Editing a nanobody against a helix-turn-helix protein

The target was a helix-turn-helix domain-containing protein from Viridibacillus, possibly a single domain of it.

Target sequence: MKSIANRLRILRENAELSLDVLARDINYPDIQIKAWETDQILPQIEAIKLLAIYFDVAVDWILTGEQI

Starting nanobody, numbered sequentially rather than by an antibody scheme: DVQLVESGGGLVHPGGSLRLSCAASGRTDSITMTGWFRQAPGKDREFVAAINERHGRTYYADSVQGRFTISRDNDKNSVYLQMNSLKPEDTAVYYCAAIEFIPSDDNPSITIYWGRGTQVTVSS

Co-folded model of the target and the binder:
């Protein structure tokens, strides 16, 4: 499981967050987040930075799967 | 399940307009959000616009804000994308997508469905 999509899905599911709650908190529409998690589109760098702060993980981990 | 069919694509000159339509059929009463994505040759698919089916809030990518308008016809289970002031950079296959929420006490689910796409070409 080595993709940005899979790492984002794991983060949200492990935090037990609904898609609606995450969408509201980062100000992106549900359908866009779902498209990220299913590897249909790549998140923009601004969204990745928000997600890193939101989930308290490194940006590099989201991008590559490697811990700092 | 849910089926999505896009129409309205075509060839236009820069500065022109097109209106895309997305018709939904099947289990449509559980659709909570419908939107448009696009993929230009050699590029990743990107978000364009979306509308919340329940309360009508709209969302736009920065690159299309002010030029594109998404809307819904509740009677026809259809969502439209009015594209004005088109630029060569808007050339892409445009895909309709919708998310379906199926509530459950134990295991609620969210599924994304995709249309087959419609070509938009903006060329001088």
């Amino acid at each position: 499981m080595k993709s940005i999509a899979n790492r984002l899905r794991i983060l949200r599911e492990n935090a037990e967050l609904s898609l609606d709650v995450l969408a509201r908190d980062i100000n992106y529409p549900d359908i866009q987040i779902k498209a990220w998690e299913t590897d249909q589109i790549l998140p923009q760098i601004e969204a990745i930075k928000l997600l890193a702060i939101y989930f308290d993980v490194a940006v590099d981990w989201i991008l590559t799967g490697e811990q700092i | 399940d849910v089926q999505l069919v896009e129409s309205g694509g075509g060839l236009v000159h820069p500065g022109g307009s097109l209106r895309l339509s997305c018709a939904a059929s099947g289990r449509t009463d559980s659709i909570t959000m419908t939107g448009w994505f696009r993929q230009a040759p050699g590029k990743d698919r990107e978000f364009v616009a979306a509308i919340n089916e329940r309360h009508g809030r709209t969302y736009y990518a920065d690159s299309v804000q002010g030029r594109f308008t998404i809307s819904r016809d509740n009677d026809k289970n259809s969502v439209y994308l009015q594209m004005n002031s088109l630029k060569p950079e808007d050339t892409a296959v445009y895909y309709c997508a919708a998310i379906e929420f199926i509530p459950s006490d134990d295991n609620p689910s969210i599924t994304i469905y995709w249309g087959r796409g419609t070509q938009v070409t903006v060329s001088s």

Every structure and effect described here came from prediction, not measurement.

With T32S, M33A and I99V, the binder was predicted to form its complex less readily than the parent, the best design so far. The mutant could not be placed reliably. Binder T32 had made no lasting contact, but M33 had rested against target P29, D30 and I31, and I99 against D30, I31 and K34. Shortening both may have left that patch poorly covered.

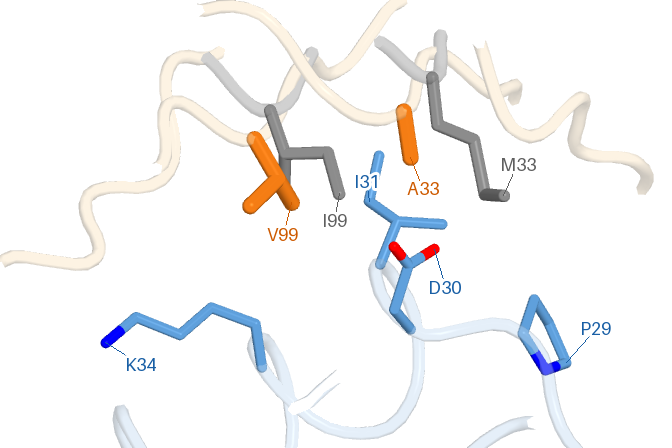
I99V and M33A near target P29, D30, I31 and K34, with old side chains gray, new ones orange and target residues blue. The close-ups each come from a single predicted structure, whose polar contacts are dashed; the discussion ignores those that don't recur across predictions.

The A50L, R57K, I112P mutant had a looser predicted hold than the parent, and an uncertain pose. Binder A50 had grazed target I31, R57 had hydrogen-bonded to N27, and I112 had lain against K34 and A35. Proline restricts the backbone, but no single edit could be blamed.

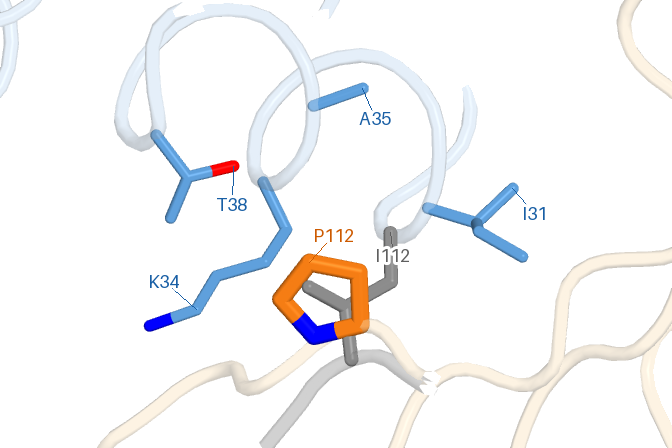
I112P laid onto the parent's pose, near target I31, K34, A35 and T38.

According to the prediction, the R57K, Y59Q, I110L mutant bound worse than the parent. Its position was unresolved. The edits put at risk binder R57's bond to target N27, the Y59 ring's contact with P29, and I110's contacts with L19 and K34.

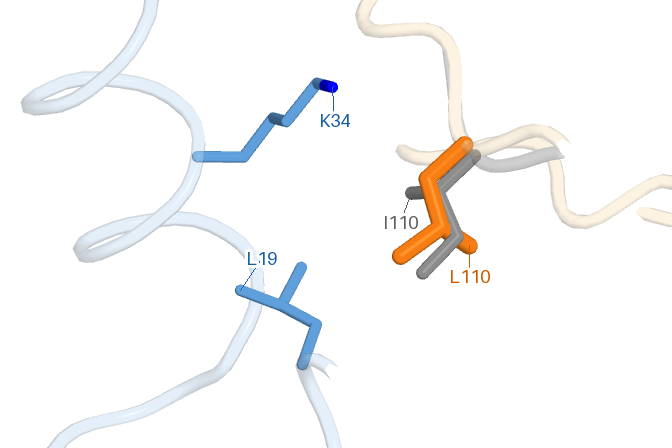
I110L laid onto the parent's pose, near target L19 and K34.

The G35E, I99L, I112V mutant was expected to bind more weakly than the parent. No dependable pose emerged. Binder I99 and I112 had both touched target K34, while G35 had brushed I31. A glutamate may have been hard to bury beside that hydrophobic residue, though it was not tested alone.

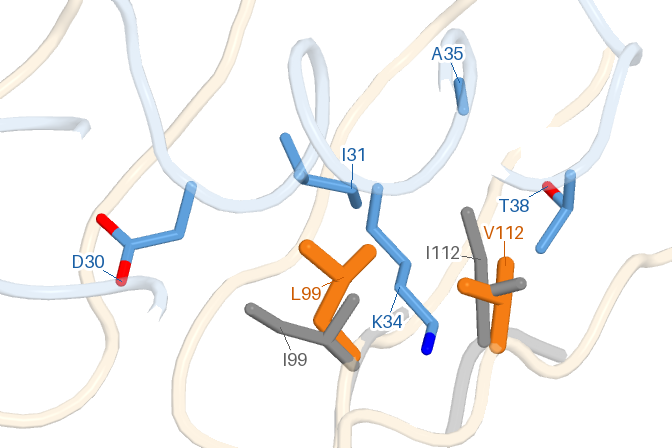
I99L and I112V laid onto the parent's pose, near target D30, I31, K34, A35 and T38.

After G35P, A50W and I99L, the complex was predicted to form less readily. Its arrangement was again doubtful. All three binder positions had bordered target I31, so a rigid proline or bulky tryptophan could have crowded it.

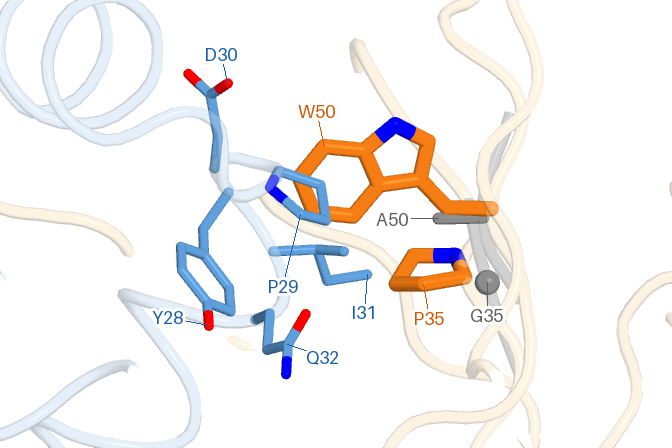
A50W and G35P laid onto the parent's pose, near target Y28 through Q32.

With T34Y alone, the modelled hold was looser than the parent's. Binder T34 had only skimmed target I31, and without a trustworthy pose for the mutant, the contacts offered no explanation.

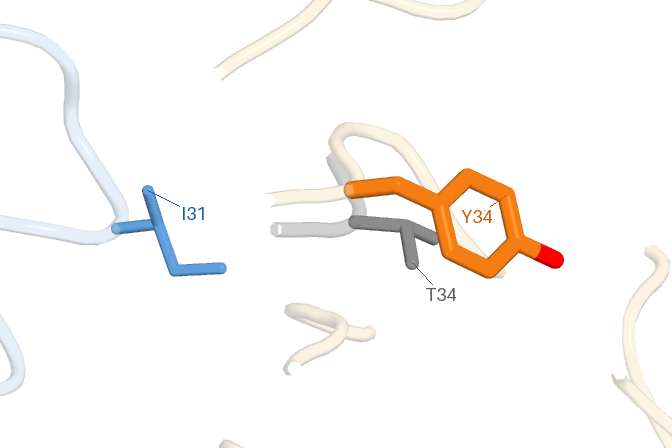
T34Y beside target I31.

The I110D mutant was predicted to bind far better, and became the parent. Binder I110 had packed against target L19 and K34, with a backbone hydrogen bond to K34. Aspartate kept that bond and the L19 contact, and added salt bridges to R12 and K34. Pairing an acid with two basic residues probably explained the gain. Elsewhere, binder A97 settled against target I31, while I99 left D30.

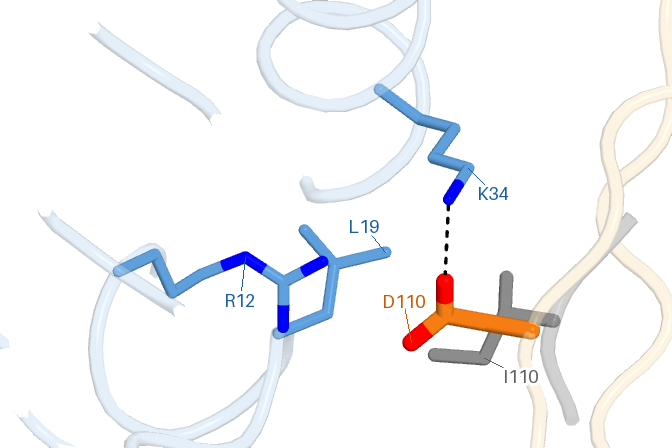
I110D among target R12, L19 and K34.

The T34Y, F101Q, I112M mutant was expected to bind more tightly, and all three edits were carried forward. Binder M112, longer and more flexible than isoleucine, added target I31 to its contacts with K34 and A35. Q101 lightly touched target D20 and D30, where phenylalanine had made no stable contact, and Y34 merely grazed I31. Binder R57 gained a hydrogen bond to target N27, while A97's packing and D110's backbone bond were lost. Credit could not be divided, but T34Y was evidently tolerated in this company.

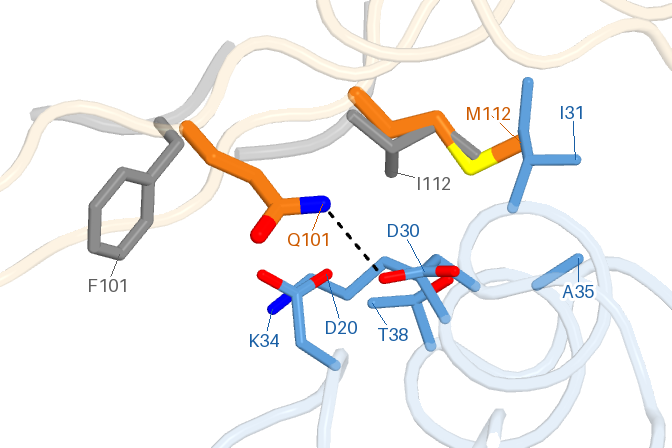
I112M and F101Q near target D20, D30, I31, K34, A35 and T38.

With I99V, the complex was predicted to form far less readily than the parent's. Binder V99 still touched target I31 and K34, so the contacts alone did not explain the drop. Valine is one carbon smaller and may have filled the space less snugly.

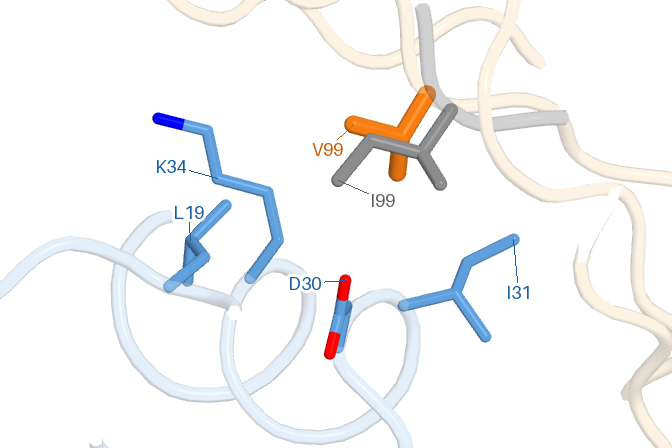
I99V near target L19, D30, I31 and K34.

The T32S mutant's computed hold was about as firm as the parent's, and the edit was not kept. Neither threonine nor serine engaged the target steadily, so the missing methyl group presumably mattered little.

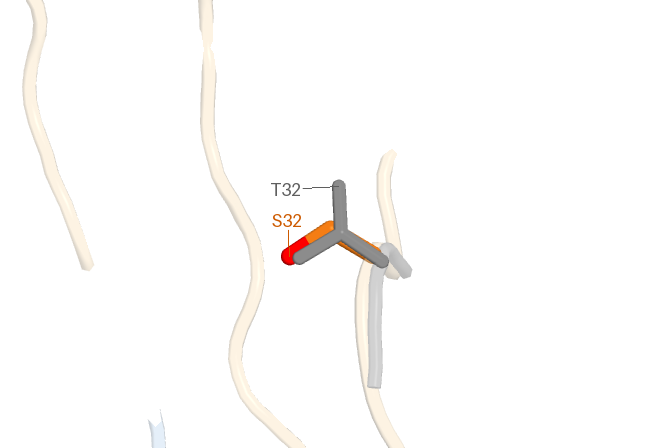
T32S, with no target residue near enough to draw.

According to the prediction, the R54L, Y59S, A97G mutant bound far worse than the parent. Binder R54 had formed a salt bridge with target D20, which leucine could not replace. S59 still met target P29, but without tyrosine's broad ring, and G97, like alanine, only brushed I31. Binder R57 also lost its bond to target N27. The lost polar contacts and smaller packing surface may both have contributed.

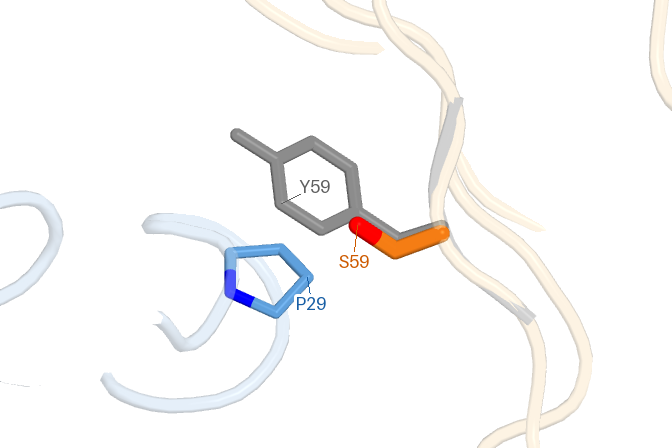
Y59S beside target P29.

The T32S, M33A, I99L mutant was expected to bind more tightly, and became the parent. Binder L99 reached target L19 and D30 as well as I31 and K34. A33 kept target I31 but gave up P29, and S32 lightly touched D30. Leucine branches farther from the backbone than isoleucine, which may have let it cover more of this surface.

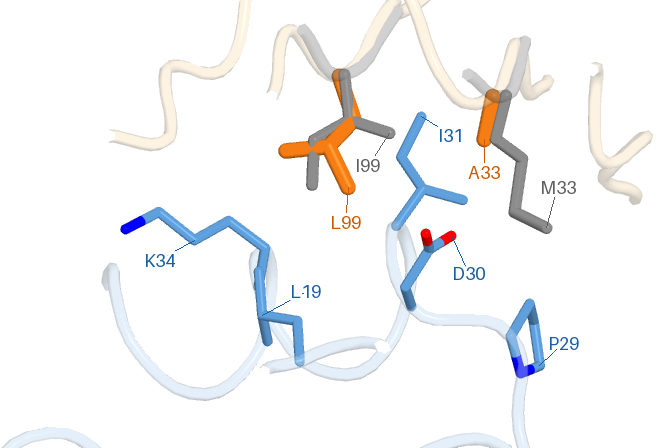
I99L and M33A near target L19, P29, D30, I31 and K34.

After A97L, Q101K and M112D, the complex was predicted to form far less readily. Binder L97 packed against target I31, and K101 formed salt bridges with D20 and D30 in place of the hydrogen bonds Q101 made in the parent. However, binder D112 lost target I31 and A35, keeping only K34, and D110 traded its salt bridge to K34 for a backbone bond. Putting charge on a hydrophobic patch may have cost more than the new ion pairs returned.

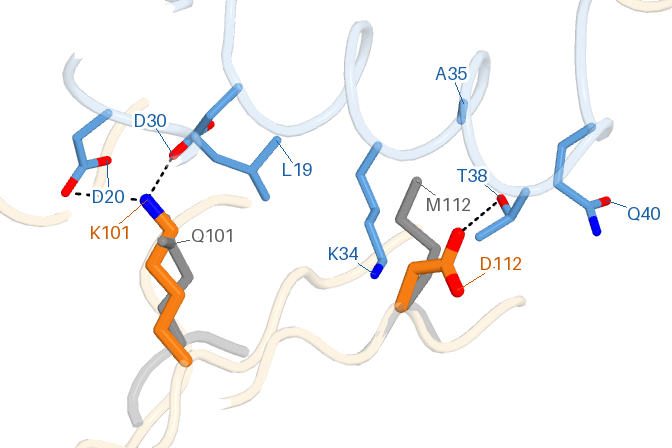
Q101K and M112D near target L19, D20, D30, K34, A35, T38 and Q40.

Reverting one position with L99I gave a looser predicted hold than the parent's. Binder I99 kept target D30, I31 and K34 but missed L19, and A33 lost its packing on I31. This isolated a benefit of leucine, probably its reach, and suggested that earlier leucine mutants had suffered from their other edits or their background.

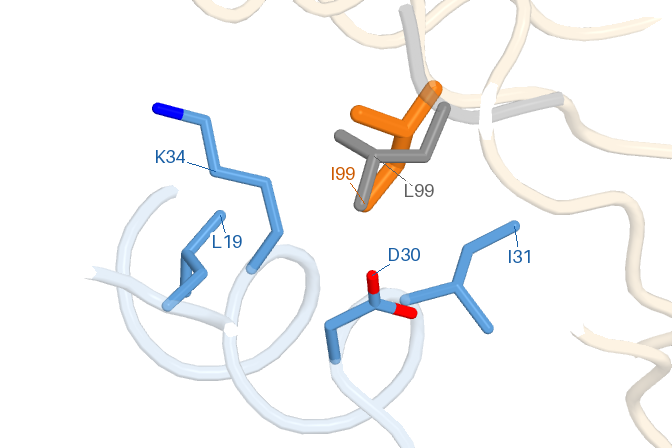
L99I near target L19, D30, I31 and K34.

The S32T mutant was predicted to bind about as well as the parent, so serine stayed. Both side chains just grazed target D30, again suggesting little preference between them.

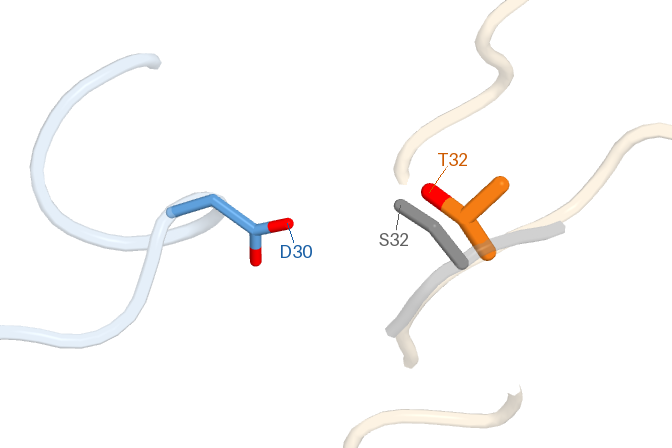
S32T beside target D30.

The S32R, Y59H, L99P mutant was expected to bind far more weakly than the parent. Its pose shifted, and binder P99 retained only target I31 of leucine's partners. R32 found no steady partner, while H59 stayed on target P29. Binder A33 lost target I31, and hydrogen bonds from binder R45 to target Q40 and binder Q101 to target D20 disappeared. Proline's short reach was a plausible cause, though not an isolated one.

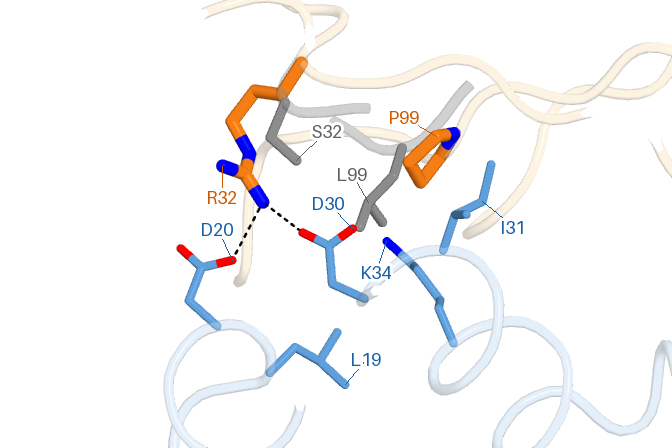
L99P and S32R near target L19, D20, D30, I31 and K34.

The best design overall carried T32S, M33A, T34Y, I99L, F101Q, I110D and I112M. Its interface was modelled with confidence, and it was predicted to bind far better than the starting nanobody.

Final sequence: DVQLVESGGGLVHPGGSLRLSCAASGRTDSISAYGWFRQAPGKDREFVAAINERHGRTYYADSVQGRFTISRDNDKNSVYLQMNSLKPEDTAVYYCAALEQIPSDDNPSDTMYWGRGTQVTVSS

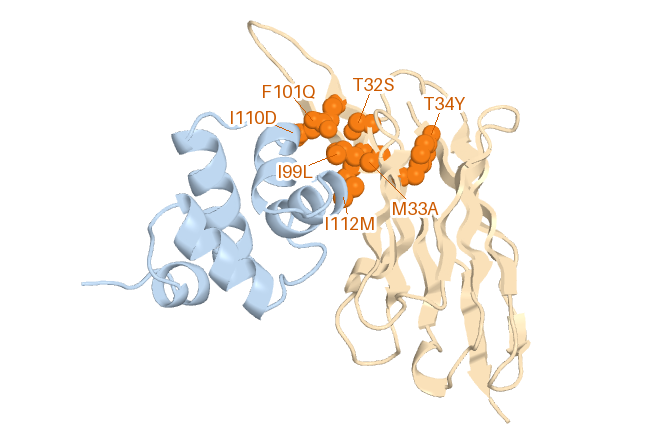
The final complex, with the target pale blue, the binder pale orange and side chains that differ from the start as orange spheres.

For this target, the predictions favored hydrophobic cover with matched polar groups around it. The clearest preferences were aspartate at binder 110, facing target R12 and K34, and leucine at binder 99, spanning target L19, D30, I31 and K34. With less direct evidence, they favored methionine at binder 112 over target I31 and A35, and glutamine at binder 101 toward target D20 and D30.

The favored design also retained binder F37, F47 and Y59 as aromatic cover for target P29, I31, Q32, A35 and I41, binder R45 and W114 at target Q40, and binder R57 at target N27. Binder 32 accepted serine or threonine. The predictions argued against shortening binder 99 and, from combined edits only, against charge at 35 or 112, bulk at 50, loss of R54 or Y59, and proline within the interface.